Interviewer: What surface does this binder cover?

Designer: A beta-sheet face and its neighbouring loops on the OmpA-like domain of MotY, a sodium-type flagellar protein from Vibrio parahaemolyticus. All structures and binding effects here are computed predictions, not experimental findings.

Interviewer: The target sequence is: YSFEDIAFTILHYERQGDQLTKASKKRLAQIADYVRHNQDIDLVLVATYTDSTDGKSESQSLSERRAESLRTYFESLGLPEDRIQVQGYGKRRPIADNGTPIGKDKNRRVVISLGRTQ

The starting binder, a 124-residue nanobody, is: QVQLVETGGGLVQPGGSLRLSCTASGFYFHLYDMNWVRQAPGKGLEWLSGISPELGTTSYADSVKGRFTISRDNAKNTLYLQMNSLQPDDTAVYFCARTAGYFAEEPYTGLAYWGQGTQVTVSS

Predicted starting complex, target first:
Amino acid sequence: YSFEDIAFTILHYERQGDQLTKASKKRLAQIADYVRHNQDIDLVLVATYTDSTDGKSESQSLSERRAESLRTYFESLGLPEDRIQVQGYGKRRPIADNGTPIGKDKNRRVVISLGRTQ
Amino acid sequence: QVQLVETGGGLVQPGGSLRLSCTASGFYFHLYDMNWVRQAPGKGLEWLSGISPELGTTSYADSVKGRFTISRDNAKNTLYLQMNSLQPDDTAVYFCARTAGYFAEEPYTGLAYWGQGTQVTVSS
Repeated sequence: YSFEDIAFTILHYERQGDQLTKASKKRLAQIADYVRHNQDIDLVLVATYTDSTDGKSESQSLSERRAESLRTYFESLGLPEDRIQVQGYGKRRPIADNGTPIGKDKNRRVVISLGRTQ
Repeated sequence: QVQLVETGGGLVQPGGSLRLSCTASGFYFHLYDMNWVRQAPGKGLEWLSGISPELGTTSYADSVKGRFTISRDNAKNTLYLQMNSLQPDDTAVYFCARTAGYFAEEPYTGLAYWGQGTQVTVSS
């Protein structure tokens, strides 16, 4: 993968629980491998989102737990804590219609973004 | 050093159009929500529009919705504002602006880095 192909990645969660889909877990491993092999990657940003199923407070808490789980994942791969920033958004900033199952699937997501030394 | 430079302002007749550009340097442009804000003569700051890094998701103030279009080109580190159907009360200095950190909220507050602005004047 080139940097441009991997600098911005959207992953999706299963409808229940805190599990990423199988395809998204594979993609996450690819991002982790890229970061480990490219020392000019000096920042990993993780933003997590829910669909609109739950209330604001519960959605915020869920997204925060998801964000921290991903921080721990990247730290377990050897990335320094100061190179990883995370944020849970709850159900804010939807990208699709929460009134449809397909739209909810798209909103249950994490966005992983990479910064590199220029 | 964070730099934002707006261009494309000028004089236009009512009903006309302008496209503003903002060239960014000194930071990871592709990682930030970017914003347009204006200040009319003798008025306070008015947030106009924002665009997210991940999908180019946009938001607009009601005063410009349908007339203005925000866009970005991450490869060129450039933010754009297409302004159509301009009226005299759109006369203002237009700024592009960036948040202090990577994780933005809407409507955007805490805009910490600003360009010098570009003057837009709409008059007959």

Numbering is sequential along each chain, not by an antibody scheme. Is F27Q likely to make the binder stickier?

Designer: No, predicted binding is unchanged. Phe27, in the binder's CDR1, has no steady contact, and glutamine only grazes target Thr117. The parent sequence, meaning the best design so far, stays as it is.

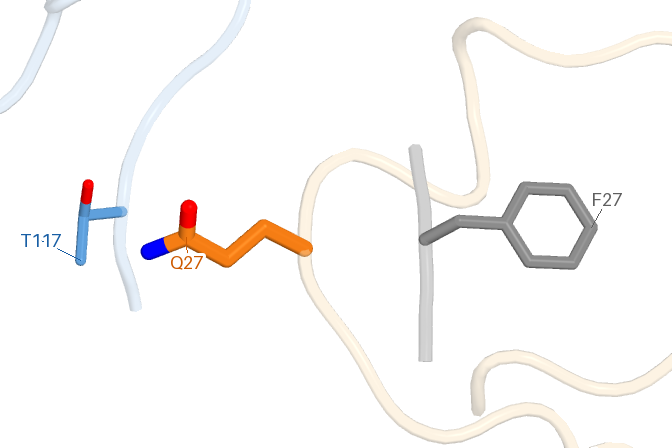
F27Q near target Thr117, with the old side chain gray, the new one orange and target residues blue. Only one of the repeated predictions is pictured each time, with dashes for its possible hydrogen bonds; the text counts only contacts that most of the models share.

Interviewer: Does the S52G+P53R+T57Y+A104P mutant gain or lose affinity?

Designer: It gains a little predicted affinity and becomes the parent sequence. In CDR2, Arg53 hydrogen-bonds to target Ser113 and Tyr57 rests against target Arg93, where their predecessors hardly reached the target. Binder position 52 stays marginal, while Glu54 gains a salt bridge to target Arg109. In CDR3, Pro104 keeps a backbone hydrogen bond to target Tyr89 but drops one to Arg93. No single mutation can take the credit.

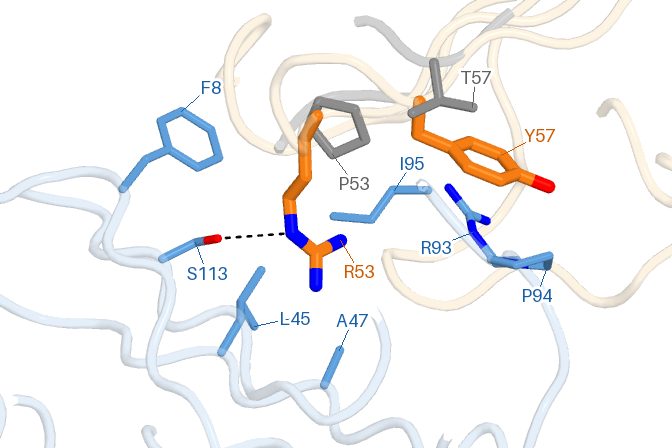
P53R and T57Y with target Phe8, Arg93, Ile95 and Ser113.

Interviewer: Give me a call on E106D: keep, cut, or indifferent?

Designer: Indifferent; modelled binding is flat, so it isn't carried forward. The shorter CDR3 acid largely withdraws from target Arg93. New backbone hydrogen bonds from binder Phe103 and Pro104 to target Tyr89 and Arg93 may compensate.

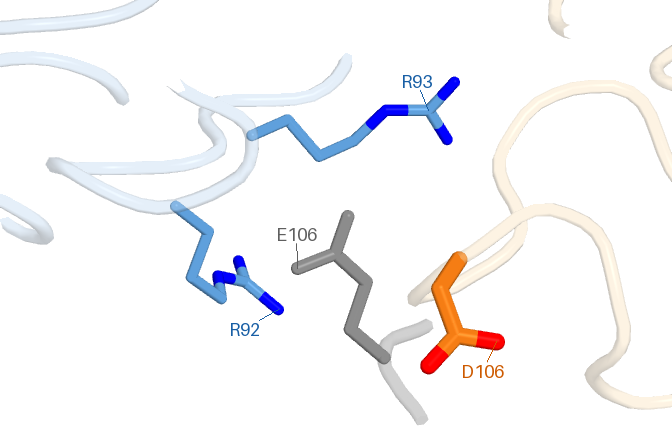
E106D beside target Arg92 and Arg93.

Interviewer: Would L31V be a step backward?

Designer: No, the prediction is more like standing still, and the parent sequence stays. Leu31 in CDR1 lies against target Leu45 and Ser113. Valine keeps only the Leu45 contact, which suggests a smaller hydrophobic side chain is enough.

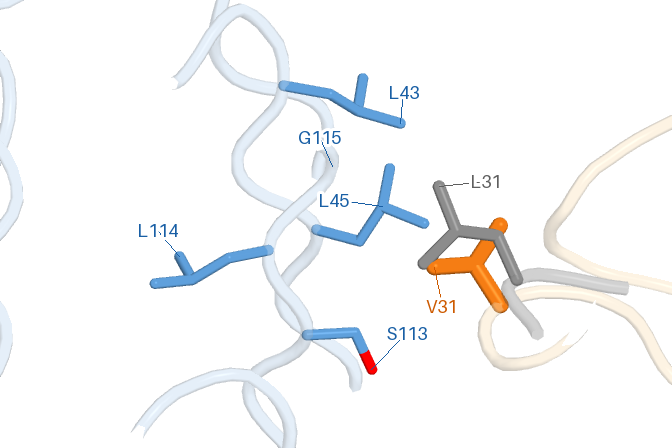
L31V with target Leu43, Leu45 and Ser113.

Interviewer: Is Y28T+L31I+E54D+P104A likely to make it stickier?

Designer: No, it's expected to bind about the same and isn't adopted. Binder Thr28 gives up tyrosine's hydrogen bond to the target's Arg116 backbone. But binder Ile31 still meets target Leu45, Asp54 still pairs with target Arg109, and Ala104 keeps the backbone bond to target Tyr89.

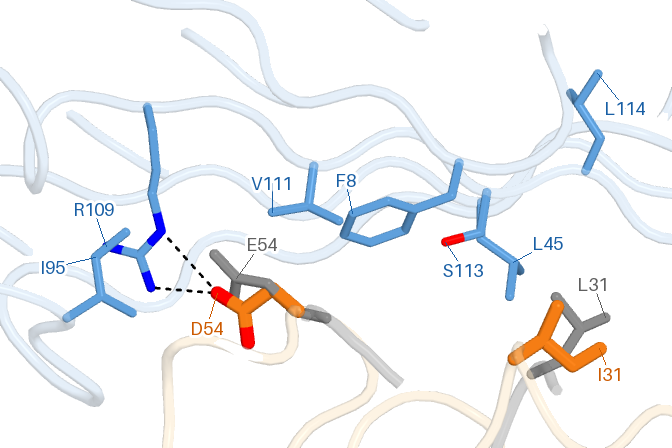
E54D and L31I with target Phe8, Leu45, Arg109 and Val111.

Interviewer: Does Y57L+P104L gain or lose affinity against the parent sequence?

Designer: It loses predicted affinity. Binder Leu57 doesn't reproduce tyrosine's contact with target Arg93, and the links from binder Asp33, Arg53 and Glu54 to target Arg93, Ser113 and Arg109 disappear. Binder Leu104 adds a backbone bond to target Arg93, apparently too little to compensate.

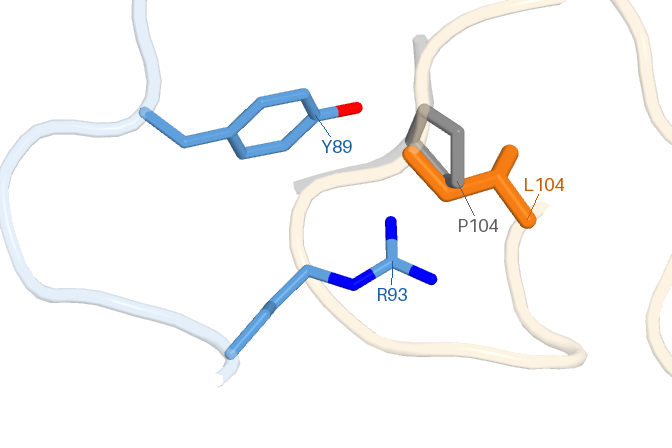
P104L beside target Tyr89 and Arg93.

Interviewer: Keep, cut, or indifferent on Y57G+E106D?

Designer: Cut; computed binding worsens. Both positions let go of target Arg93, and the CDR2 links to target Ser113 and Arg109 vanish. Since E106D alone is neutral, Y57G is the likelier cause. A tyrosine ring offers arginine a broad surface that glycine can't.

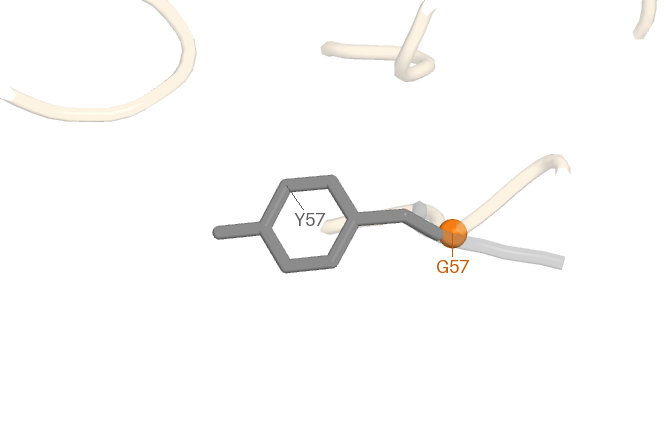
Y57G, with the old binder overlaid on the new pose and no target residue near enough to draw.

Interviewer: Would Y28T+R53W+E54D+E106D be a step backward?

Designer: Yes, predicted binding worsens. Binder Trp53 trades the hydrogen bond to target Ser113 for packing there and against Ala47 and Val111, while binder positions 28 and 106 lose contact. Binder Asp54 adds bonds to target Tyr49 and Arg93, so new contacts don't guarantee a better design.

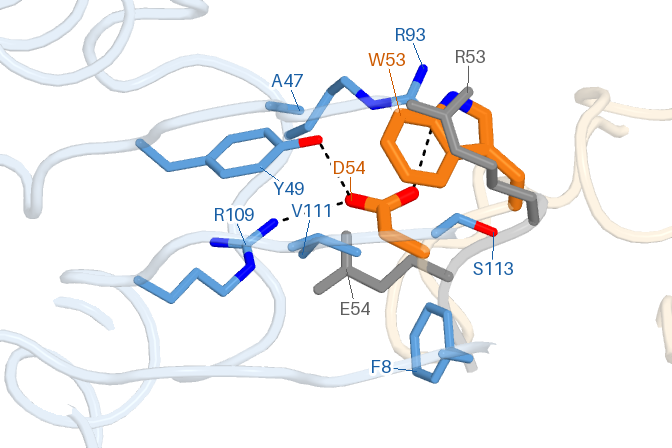
E54D and R53W with target Ala47, Tyr49, Arg93, Arg109 and Ser113.

Interviewer: Is H30M likely to make the binder stickier?

Designer: No, modelled binding is unchanged, so His30 stays. This CDR1 histidine hydrogen-bonds to the backbone of target Leu114, whereas methionine leans on target Ala7. The exchange of a polar contact for a greasy one looks roughly even.

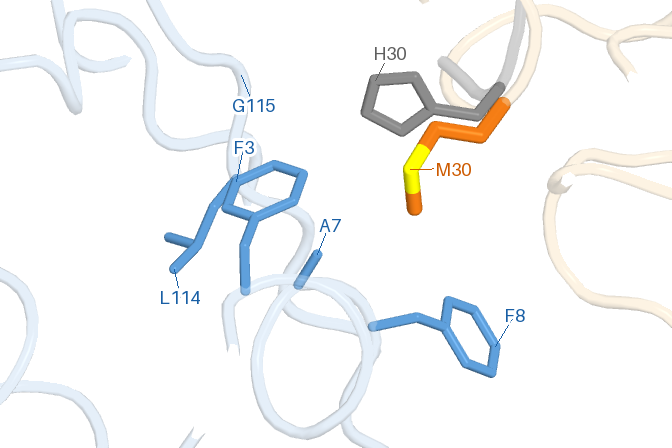
H30M with target Phe3, Ala7 and Leu114.

Interviewer: Does the E54W+F103T mutant gain or lose affinity?

Designer: It loses a great deal of predicted affinity, and no reliable binding arrangement emerges. In the parent sequence, Glu54 pairs with target Arg109, and Phe103 in CDR3 spreads over target Leu45, Val46, Gln85, Val86, Gln87 and Tyr89. Removing the charge, the ring or both could be responsible.

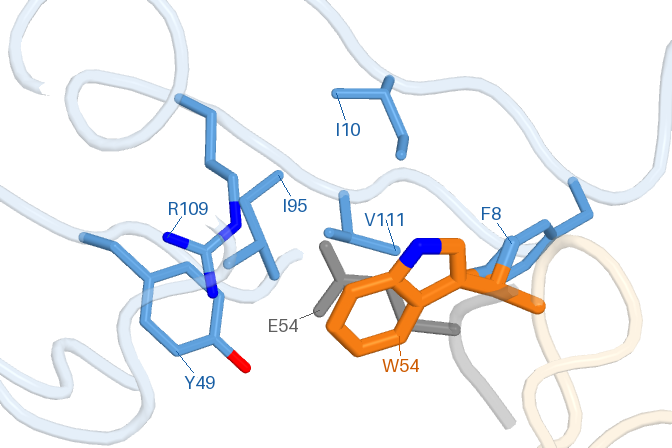
E54W with target Phe8, Arg109 and Val111.

Interviewer: What's your call on Y57M+P104E?

Designer: Cut; binding is predicted to be far worse. Binder position 57 shifts from target Arg93 to Ile95. Binder Arg53 loses target Ser113 and sits near Arg93, where the positive charges may repel. The binder's Glu104 makes backbone bonds to target Tyr89 and Arg93, but no salt bridge.

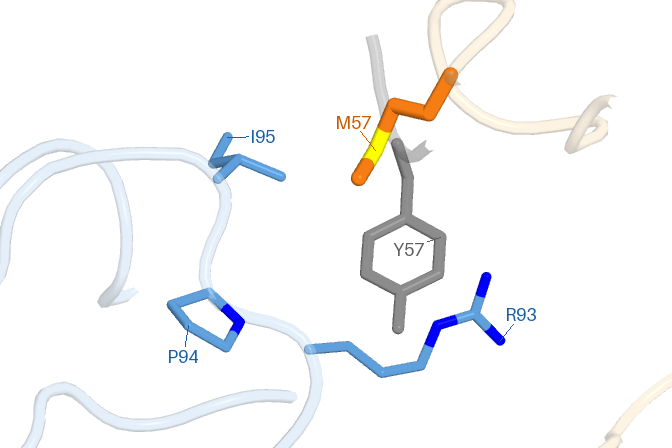
Y57M beside target Arg93, Pro94 and Ile95.

Interviewer: Would D33S+R53W+Y57G+P104G be a step backward?

Designer: Yes, a large one in the predictions, with a placement too uncertain to read contacts from. It removes the CDR1 acid Asp33 and the ring of binder Tyr57, both partners of target Arg93, plus the arginine that bonds to target Ser113. The glycines may also loosen the loops.

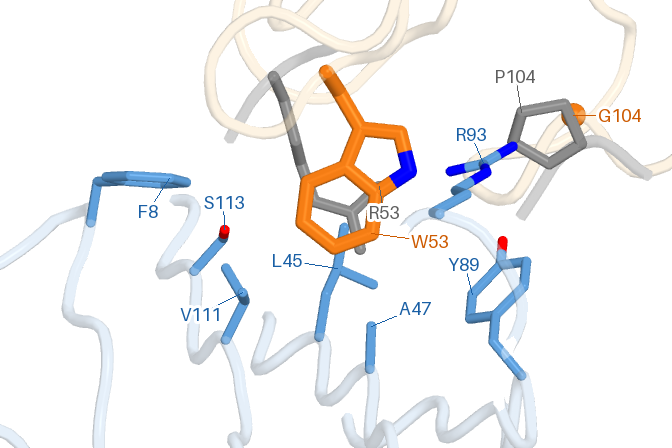
R53W and P104G with target Tyr89, Arg93 and Ser113.

Interviewer: Is Y57Q+E105R likely to be stickier?

Designer: No, it's predicted to be less sticky. Reversing the charge at CDR3 position 105 breaks the salt bridge to target Arg92, and binder Gln57 only brushes target Arg93. The CDR2 links to target Ser113 and Arg109 go too. Either mutation could contribute.

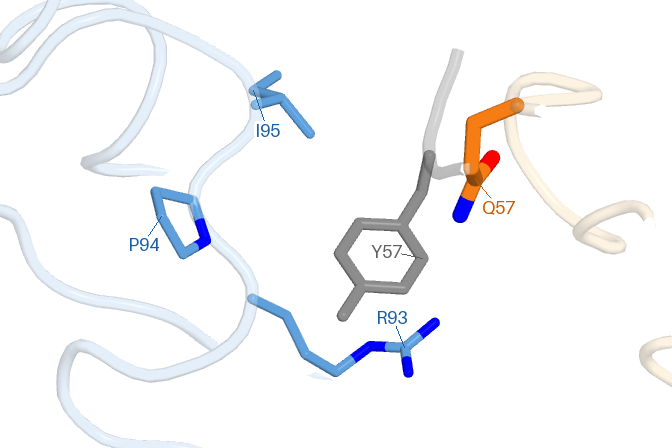
Y57Q with target Arg93, Pro94 and Ile95.

Interviewer: Does E106Q gain or lose affinity?

Designer: It loses a little predicted affinity. Binder Glu106 lies against target Arg93, which glutamine scarcely reaches. Aspartate is tolerated with similarly faint contact, so negative charge near this basic loop may matter more than packing.

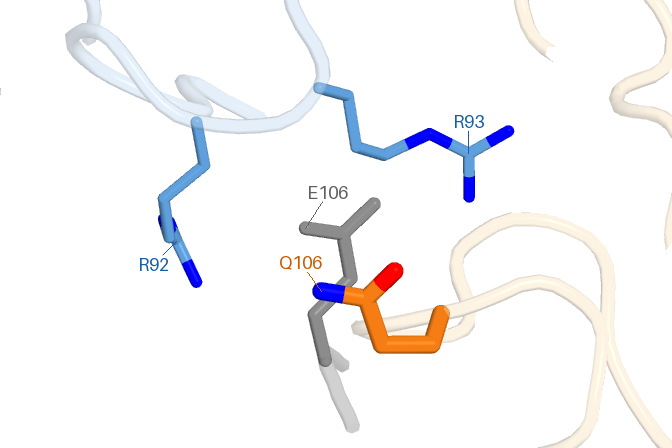
E106Q beside target Arg92 and Arg93.

Interviewer: Keep, cut, or indifferent on Y32F+R53W+P104A+E106D?

Designer: Cut; modelled binding falls sharply. Binder Trp53 again replaces a hydrogen bond with packing, Ala104 loses the backbone bond to target Tyr89, and Asp106 leaves target Arg93. The salt bridge to target Arg109 also breaks. CDR1 position 32 has no steady contact either way, so its part is unclear.

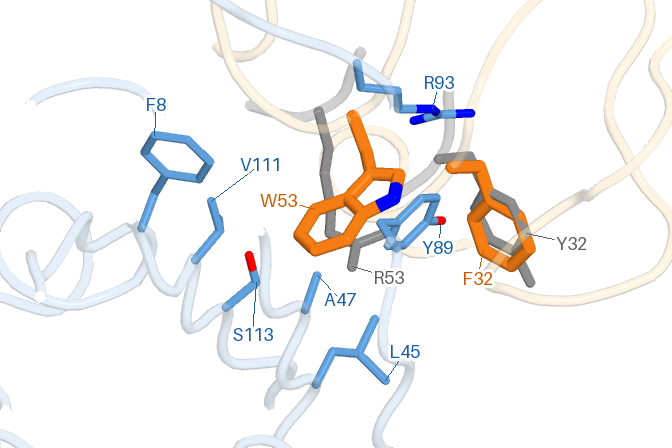
R53W and Y32F with target Ala47, Val111 and Ser113.

Interviewer: Would H30W+F103L set the binder back?

Designer: Yes, predicted binding is far worse, with no trustworthy pose. Binder Leu103 may be unable to cover the broad patch that phenylalanine does. But although binder position 30 tolerates methionine, it may not accept bulky tryptophan, so the blame can't be assigned.

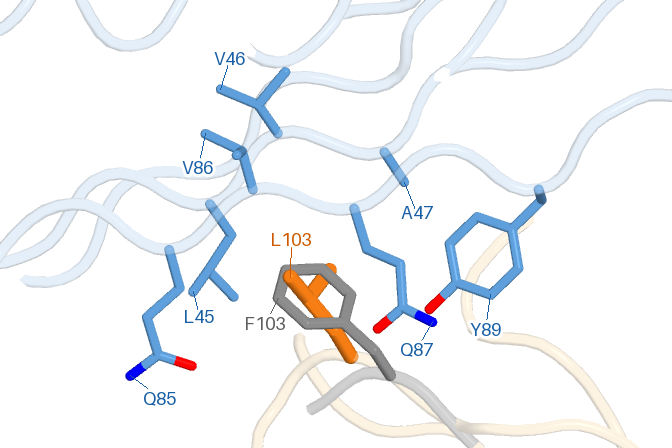
F103L with target Leu45, Gln85, Gln87 and Tyr89.

Interviewer: Is E54Q likely to make it stickier?

Designer: No, it's expected to be less sticky. Glutamine settles against target Phe8, Ile10 and Val111 but loses the salt bridge to Arg109. Because it's nearly the same size as glutamate, this single mutation points to the value of the charge.

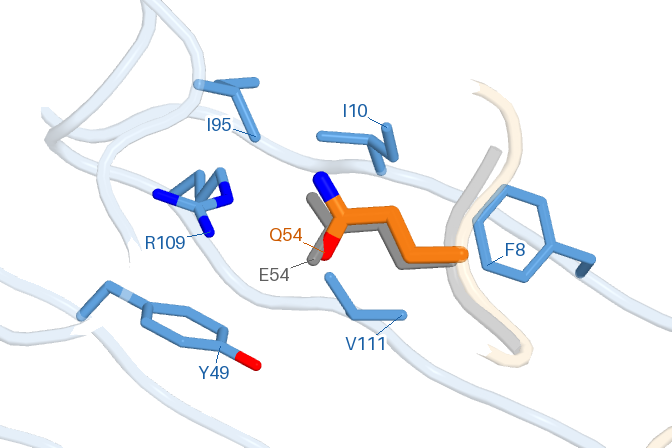
E54Q with target Phe8, Ile10, Arg109 and Val111.

Interviewer: Does E54D+T99P gain or lose affinity?

Designer: It gains predicted affinity and becomes the parent sequence. Binder Asp54 keeps the salt bridge to target Arg109 and the contact with Val111, and adds Phe8. CDR3 position 99 has no steady contact before or after, though proline might stiffen the loop. Earlier mutants containing E54D don't improve, so I can't credit it alone.

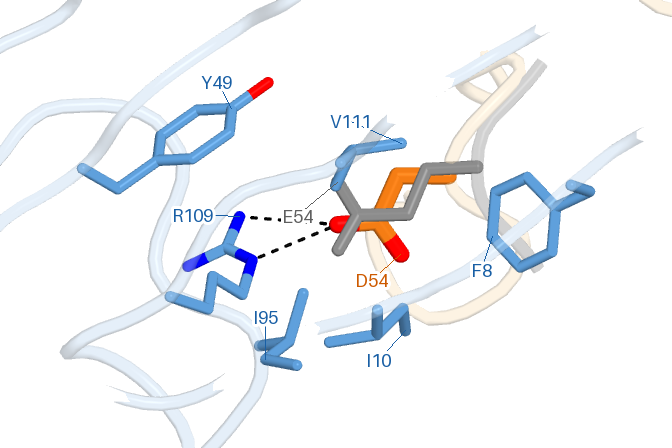
E54D with target Phe8, Arg109 and Val111.

Interviewer: Give me a call on Y28T.

Designer: Keep; predicted binding improves. Tyr28 in CDR1 rests on target Arg116 and hydrogen-bonds to its backbone, while threonine makes no lasting contact. The contacts don't explain the gain. Other mutations may mask it in the earlier combinations, or it may depend on this parent sequence.

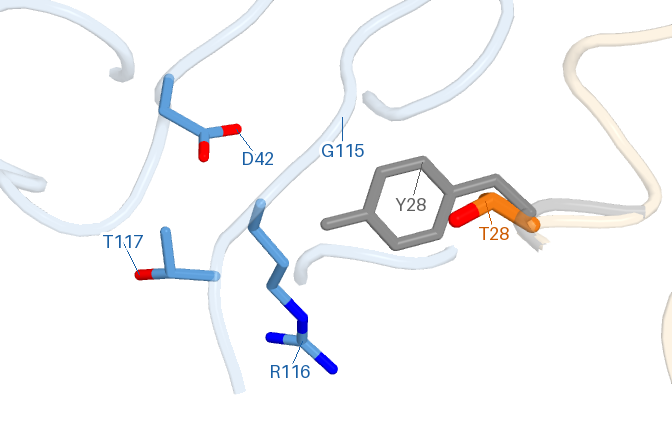
Y28T with target Asp42, Gly115, Arg116 and Thr117.

Interviewer: Which design is best overall?

Designer: The one carrying Y28T+S52G+P53R+E54D+T57Y+T99P+A104P. It's predicted to bind far better than the start, with a confidently modelled interface.

Its sequence is: QVQLVETGGGLVQPGGSLRLSCTASGFTFHLYDMNWVRQAPGKGLEWLSGIGRDLGYTSYADSVKGRFTISRDNAKNTLYLQMNSLQPDDTAVYFCARPAGYFPEEPYTGLAYWGQGTQVTVSS

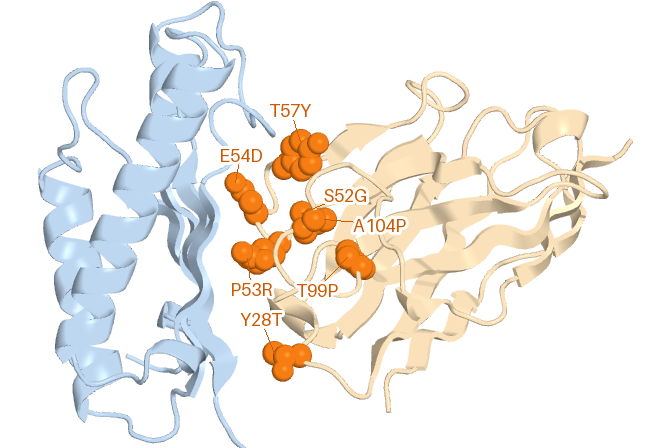
The final complex, with the target pale blue, the binder pale orange and side chains that differ from the start as orange spheres.

Interviewer: So what does this target want from a binder?

Designer: The predictions favor acids facing its arginines: binder Asp33 with target Arg93, Asp54 with target Arg109, and Glu105 with target Arg92. Among these, only binder position 54 has a single mutation supporting the need for charge. An acid at binder position 106 seems to help slightly.

They also favor hydrophobic cover around target Leu45, supplied by the binder's aromatic Tyr102 and Phe103 and a leucine or valine at 31. Nearby, binder Tyr57 lies against target Arg93, Arg53 hydrogen-bonds to target Ser113, and the Pro104 backbone bonds to target Tyr89. In the final binder, threonine is preferred to tyrosine at 28, and Pro99 accompanies Asp54.

Avoid neutralizing binder position 54. Be wary, too, of replacing the binder's Asp33, Tyr57 or Phe103, putting tryptophan at 53, or reversing the charge at 105. Every mutant with one of those changes is predicted to bind worse, although each carries other mutations as well.